# A minibinder for a *Schistocephalus solidus* OTU domain

The binder covers a surface of nonpolar and charged side chains, drawn from helices, a strand and neighboring loops of an OTU domain-containing protein from *Schistocephalus solidus*. It has 64 residues in three helices. The structures and binding effects described here, however reasonable they look, are computed rather than measured.

Target: MNDSETEERHSLNFDEEEDEACHPHSYEDDNQFCEQLSAIGLVLRDVPSDGNCMFHAFSDQLFGTFEKHALLRWETVNFLRNHKRELLPFCEEDEFDDVLHDLAKPGTFGDHTSLIALARLYSVDVIVHQVGLHPIYVAYSPFRDHWTRQVHLALHSIQHYSSVRNPNKKDGPANVHIDPSKIFSKPEIKN

Starting binder: MSLIFIIIILEVFLYFDENGNPFDVDAMEEKLKEAAKNKGYELSPEDIEEFRKLAKKLIKRLSQ

This is the structural model for those sequences.
Amino acid sequence: MNDSETEERHSLNFDEEEDEACHPHSYEDDNQFCEQLSAIGLVLRDVPSDGNCMFHAFSDQLFGTFEKHALLRWETVNFLRNHKRELLPFCEEDEFDDVLHDLAKPGTFGDHTSLIALARLYSVDVIVHQVGLHPIYVAYSPFRDHWTRQVHLALHSIQHYSSVRNPNKKDGPANVHIDPSKIFSKPEIKN
Amino acid sequence: MSLIFIIIILEVFLYFDENGNPFDVDAMEEKLKEAAKNKGYELSPEDIEEFRKLAKKLIKRLSQ
């Protein structure tokens, strides 16, 4: 029996502890999120809460299945390794290698660098919805006049991601396309 | 440093690397301003100074 609480994943982020009847996220958060998304015509699709959730959600978006999550993780790690020089200004070289080694392990949470990698690898714009907040936007190409294919994820309060879909499309790639003005709350022009 | 700002910086760095553009801190700052505007992120003078430091680090590594 190994009780050595060794789940301290090495990350640039910090963790919150939680006890007593734990589950990945509360139903109250999901209700508020569902209301927010339904106001723009979208619904949540939950994914396994096993540390692979970003890659499950991305797999659902791209392919309509959770099962390609390991491929997406592997591709993400390779992309980041091949772009080490662009990332090193943010950290020490040894720290980068350790973070990448940990990211390669199943169950390690993806982060913003994984989103950037996947956006580039699949030529998609990634919209990360957050309850009560404006979405985070990761552009495939931030300097063009129009959006390309969109990937819609929902970030719940504790690093859990789920997929965001049209309510009428339950199979296959998500293919969500939302007018930027609905996503980024472009101010109503009241001259 | 905020997450949105980090994302913008990385998008700029990857853009210049992928497009074969000459790496020039002033040109990269102009693209930073464009990317920030597209995300509705307001750049402070401190943000711009931090970006320029990171860009200079990148350029130095590319010349090695």

Each round makes swaps in the best design so far and is judged against it. Swaps always refer to binder residues, and only improvements are carried forward.

## Round 1: L3Q

Binder L3, in helix 1, rests against target H112. What does glutamine do here?

Result: Predicted affinity is about the same. Q3 still touches H112, suggesting that this contact tolerates a polar side chain.

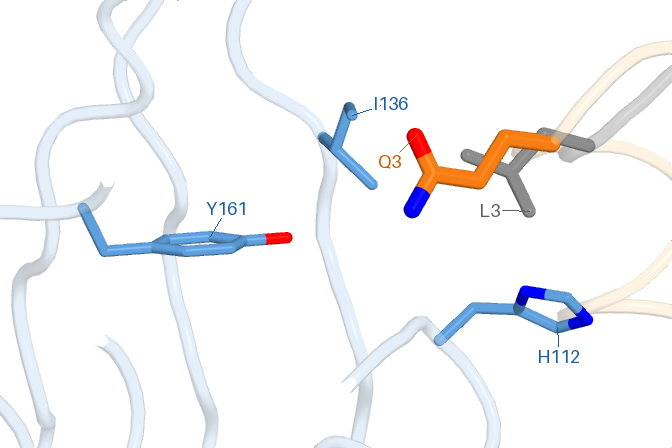
L3Q near target H112, I136 and Y161, with the old side chain gray, the new one orange and target residues blue. Only one of the repeated predictions is pictured each time, with dashes for its possible hydrogen bonds; the description keeps to bonds found in a majority of the models.

## Round 2: E11V

In helix 1, binder E11 hydrogen-bonds to the target's A139 backbone, touches P142 and bonds to R120 through its own backbone. How does valine compare?

Result: The swap is expected to reduce affinity greatly, and no reliable pose emerges. Valine's side chain cannot accept a hydrogen bond, which may explain the loss.

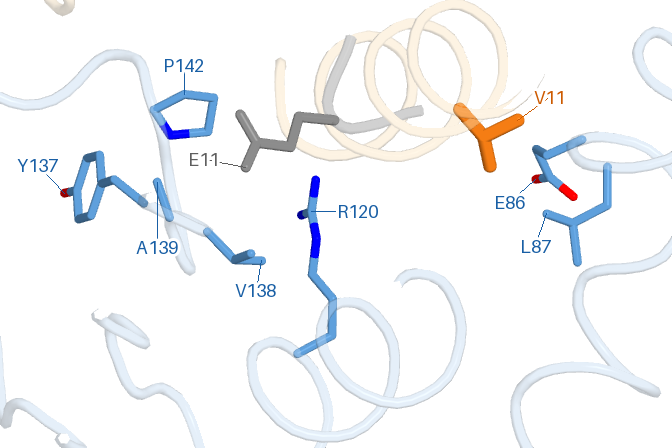
E11V laid onto the earlier pose, near target R120, A139 and P142.

## Round 3: I7L

Binder I7, in helix 1, packs against target I116 and V138. What happens with its isomer, leucine?

Result: Expected affinity falls, and the binder's placement becomes uncertain. Both residues are hydrophobic, so isoleucine's branching pattern probably matters.

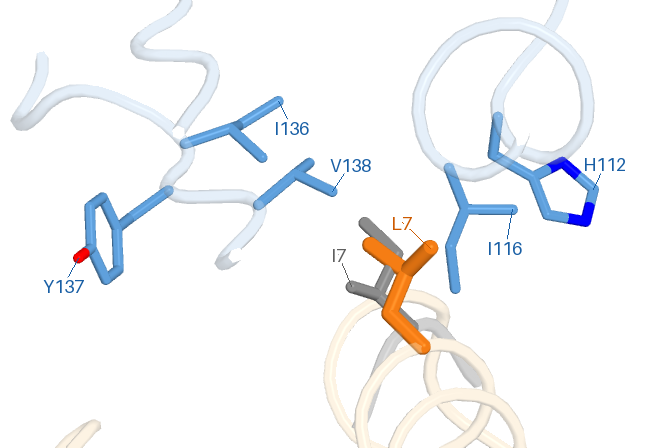
I7L near target H112, I116 and V138.

## Round 4: E11L

Binder E11 contacts target R120, A139 and P142. How does leucine fare in its place?

Result: A large loss of affinity is predicted, again without a dependable pose. Leucine is closer to glutamate in size than valine is, so the missing polar group is the likelier cause.

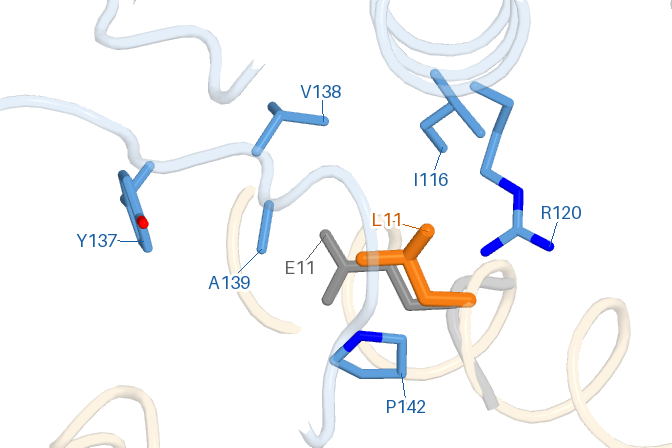
E11L near target R120, A139 and P142.

## Round 5: Y15W

Binder Y15, in helix 1, lies against target loop residue F143. What follows from tryptophan?

Result: This swap is expected to enhance affinity and is kept. W15 also meets F143, and its broader ring system may cover that nonpolar surface more fully.

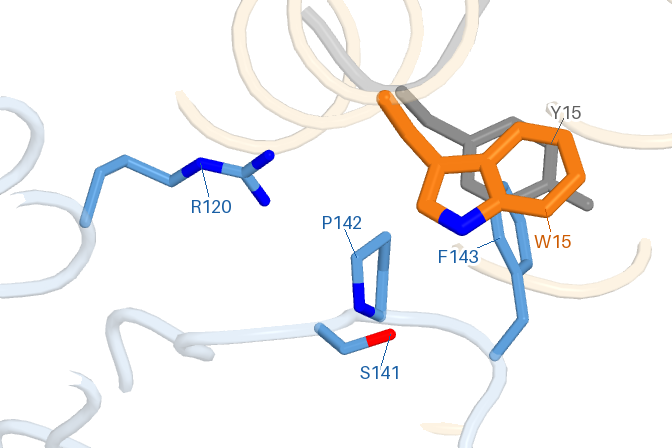
Y15W beside target P142 and F143.

## Round 6: L14N

Binder L14, in helix 1, sits among target F79, H83, E86 and R120. What does asparagine do there?

Result: Predicted affinity drops sharply. N14 touches E86 and hydrogen-bonds to R120 but leaves F79 and H83, while binder I7 and L10 also lose contacts. The new bond apparently cannot replace the hydrophobic packing.

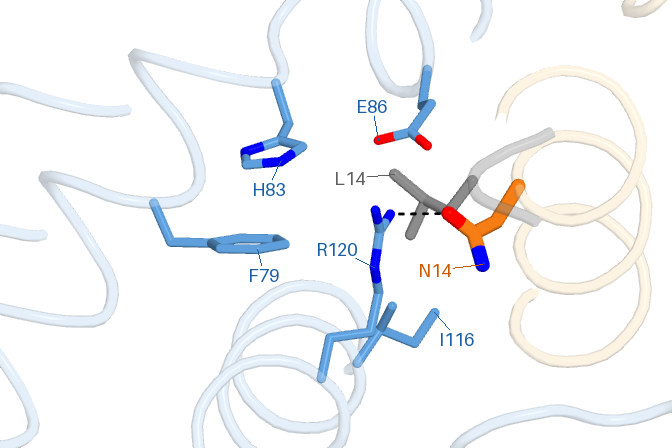
L14N among target F79, H83, E86 and R120.

## Round 7: E34L + A35E

Binder E34 and A35, in helix 2, both touch target F143. What is the effect of leucine and glutamate?

Result: Together they are expected to reduce affinity greatly. L34 makes no lasting contact, E35 meets P142 and F143, and binder N38 loses its hydrogen bond to the P142 backbone. A charge against this nonpolar loop may be costly, though neither swap is tested alone.

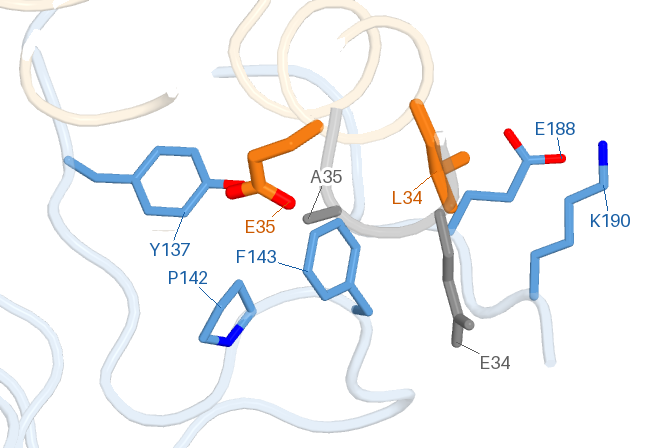
E34L + A35E near target P142 and F143.

## Round 8: K39Q

Binder K39, in helix 2, leans on target strand residue Y137. How does glutamine compare?

Result: The swap is expected to reduce affinity. Q39 keeps the packing and hydrogen-bonds to the Y137 backbone, so the contacts do not explain the decline.

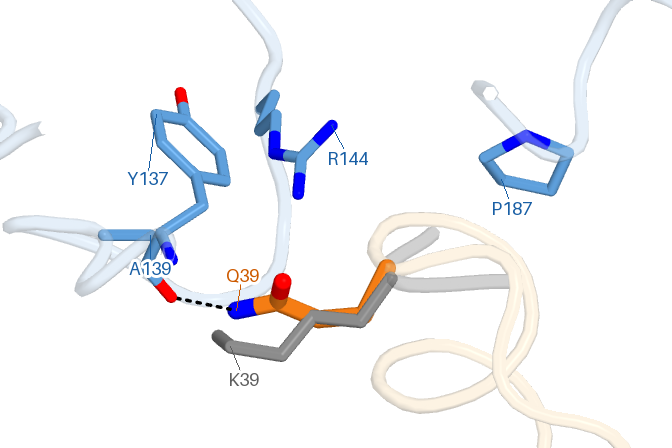
K39Q near target Y137 and A139.

## Round 9: D17L + L62W

Binder D17, in helix 1, touches the like-charged target E86, and L62, in helix 3, touches target R85. What do leucine and tryptophan bring?

Result: Expected affinity goes down. Both new residues keep those partners, but binder F13 loses contact with E86. Any benefit from removing the charge repulsion seems outweighed, and the swaps cannot be judged separately.

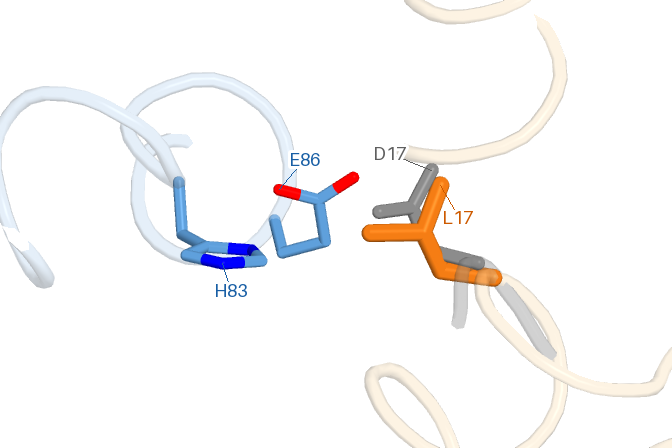
D17L near target H83 and E86.

## Round 10: R61I

Binder R61, in helix 3, contacts target L88. What happens with isoleucine?

Result: The change is expected to enhance affinity, so it joins W15. I61 packs against R85, L88 and P89, and binder L58 regains contact with P89. A compact hydrophobe probably suits this patch better than a positive charge near R85.

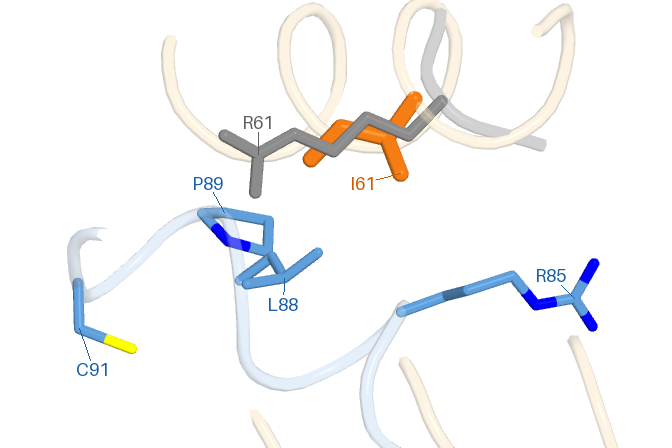
R61I beside target R85, L88 and P89.

## Round 11: W15Y + K39L

Binder W15 now touches target P142 and F143, while K39 packs on Y137 and hydrogen-bonds to its backbone. How do tyrosine and leucine fare?

Result: Binding is predicted to be much weaker. Y15 keeps only F143, and L39 only the packing on Y137. Binder E11 trades its A139 bond for a salt bridge to R120, and L14 leaves F79. Undoing round 5 probably contributes, but leucine's share is unknown.

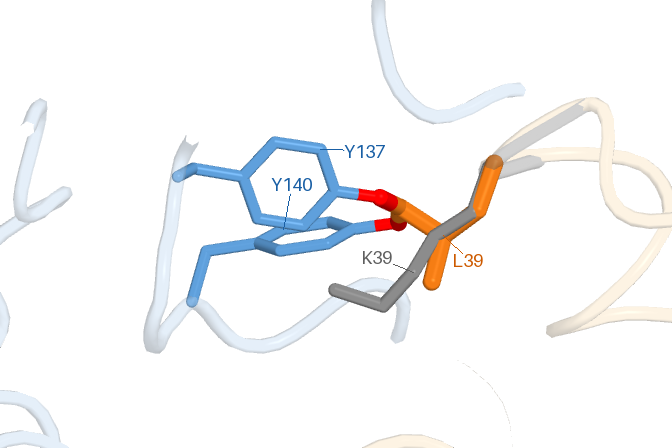
K39L near target Y137 and Y140, with the old binder laid onto the new pose.

## Round 12: K39Y

Binder K39 both touches and hydrogen-bonds to target Y137. What does an aromatic ring do here?

Result: Tyrosine is expected to reduce affinity greatly. Y39 reaches Y137, A139 and P142 and bonds to the A139 backbone. However, binder E11 loses its own A139 bond, L14 leaves F79 and W15 leaves P142, suggesting that the ring displaces helix 1.

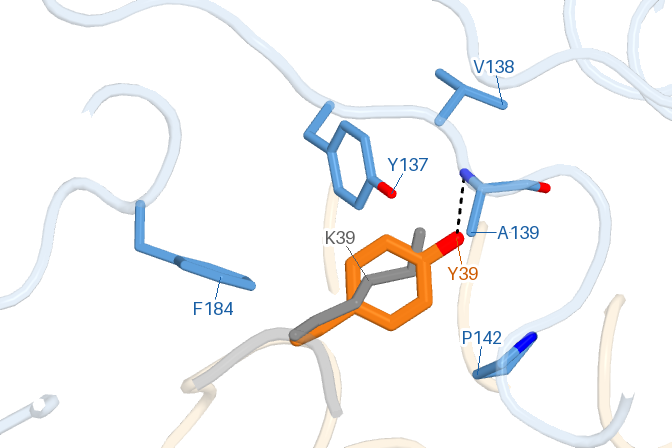
K39Y near target Y137, A139 and P142.

## Round 13: L3I + I4Q

In helix 1, binder L3 touches target H112, while I4 has no consistent partner. What follows from isoleucine and glutamine?

Result: The pair is expected to enhance affinity and is carried forward. I3 stays on H112, and Q4 hydrogen-bonds to the Y137 backbone. Securing that strand is a plausible benefit, although neither swap is isolated.

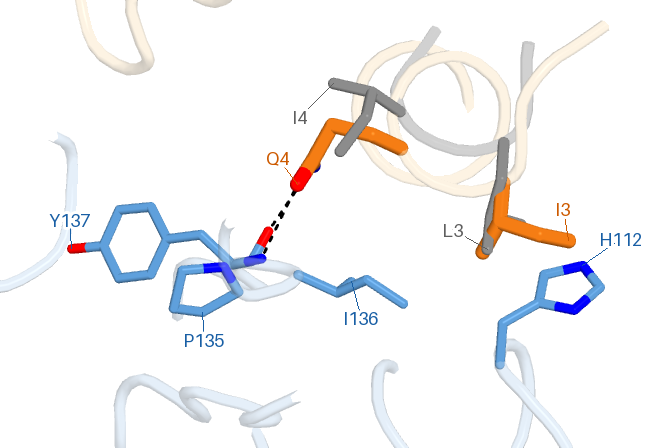
L3I + I4Q near target H112 and Y137.

## Round 14: K39M

Binder K39 still packs on target Y137 and bonds to its backbone. How does methionine compare?

Result: Expected affinity is essentially unchanged, so lysine stays. M39 gives up the hydrogen bond but touches Y137, A139 and P142. Across the variants here, a long, flexible, unbranched side chain seems to matter more than charge.

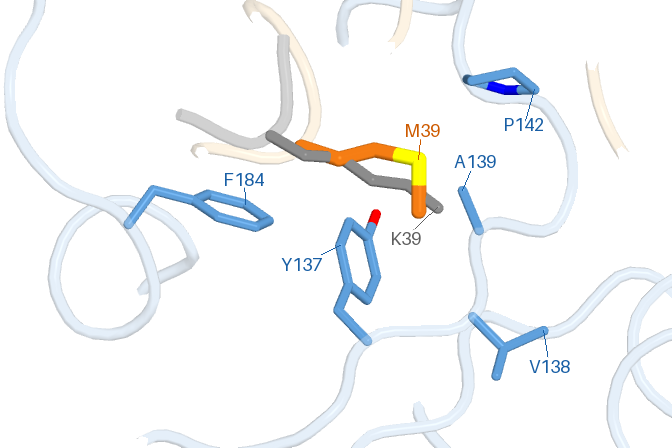
K39M near target Y137, A139 and P142.

## Round 15: F23Y + N38R

Binder F23, in a loop, has no regular target contact, while N38, in helix 2, hydrogen-bonds to the target's P142 backbone. What do tyrosine and arginine do?

Result: No clear change in affinity is predicted. Y23 remains off the interface. R38 touches F143, bonds to the F143 and R144 backbones and forms a salt bridge with D145. Competition from water may limit what these bonds are worth.

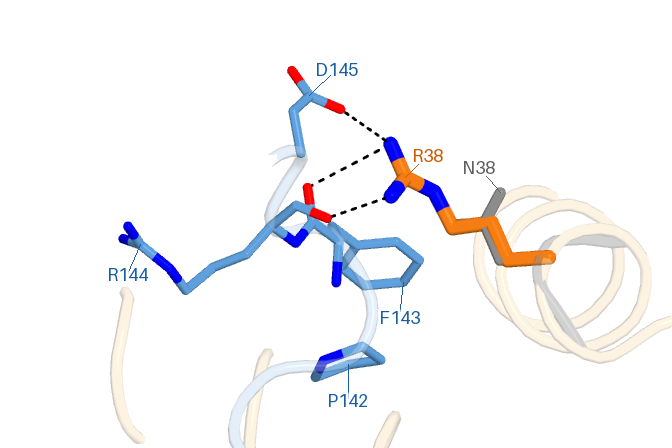
N38R near target F143, R144 and D145.

## Round 16: K31A + N38R

In helix 2, binder K31 touches target F143 and N38 bonds to P142. What happens with alanine and arginine?

Result: Predicted affinity again holds level. A31 still reaches F143, and R38 repeats its round 15 contacts. Lysine's length appears dispensable, unless the two effects cancel.

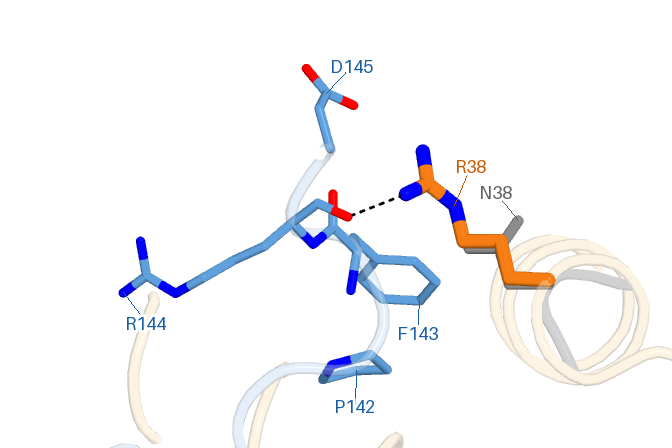
N38R near target P142, F143, R144 and D145.

## Round 17: L10D

Binder L10, in helix 1, packs against target L87, F90 and I116. How does aspartate fare?

Result: The swap is expected to reduce affinity greatly, leaving no trustworthy pose. Burying a charge among these hydrophobic residues is probably too costly.

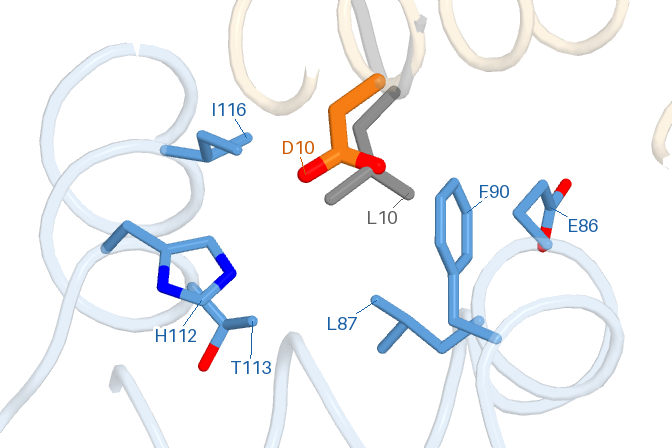
L10D laid onto the earlier pose, near target L87, F90 and I116.

## Round 18: I3Q + L10K

Binder I3 touches target H112, and L10 meets L87, F90 and I116. What follows from glutamine and lysine?

Result: Expected affinity falls steeply, and the pose is again unresolved. Glutamine at position 3 was tolerated in round 1, so L10K is the likelier cause, though it is not tested alone.

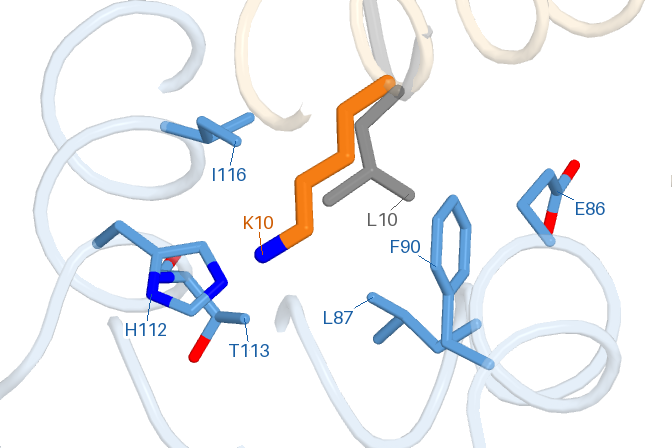
L10K laid onto the earlier pose, near target L87, F90 and I116.

## The best design and what the target wants

The best design comes from round 13 and carries L3I + I4Q + Y15W + R61I. Its interface is confidently modelled, and it is predicted to bind far more strongly than the starting binder.

Final binder: MSIQFIIIILEVFLWFDENGNPFDVDAMEEKLKEAAKNKGYELSPEDIEEFRKLAKKLIKILSQ

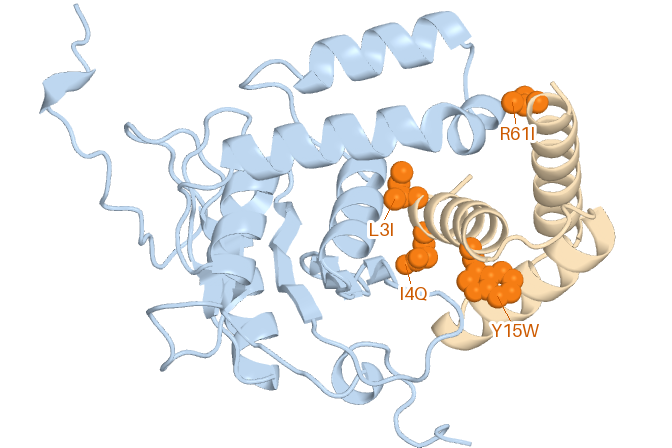
The final complex, with the target pale blue, the binder pale orange and side chains that differ from the start as orange spheres.

The predictions favor a hydrophobic face on binder helix 1: I7 against target I116 and V138, L10 against L87, F90 and I116, and L14 against F79 and H83. Beside it, they favor glutamate at position 11, bonded to the target's A139 backbone. Tryptophan at 15 suits target P142 and F143, and isoleucine at 61 suits L88 and P89. Q4, paired with I3, adds a bond to the target's Y137 backbone, while position 39 does best with lysine or methionine.

The predictions disfavor charge at binder position 10, asparagine at 14, aliphatic replacements at 11, leucine at 7, and glutamine or tyrosine at 39. Extra contacts bring no assured gain, especially when they disturb those of helix 1.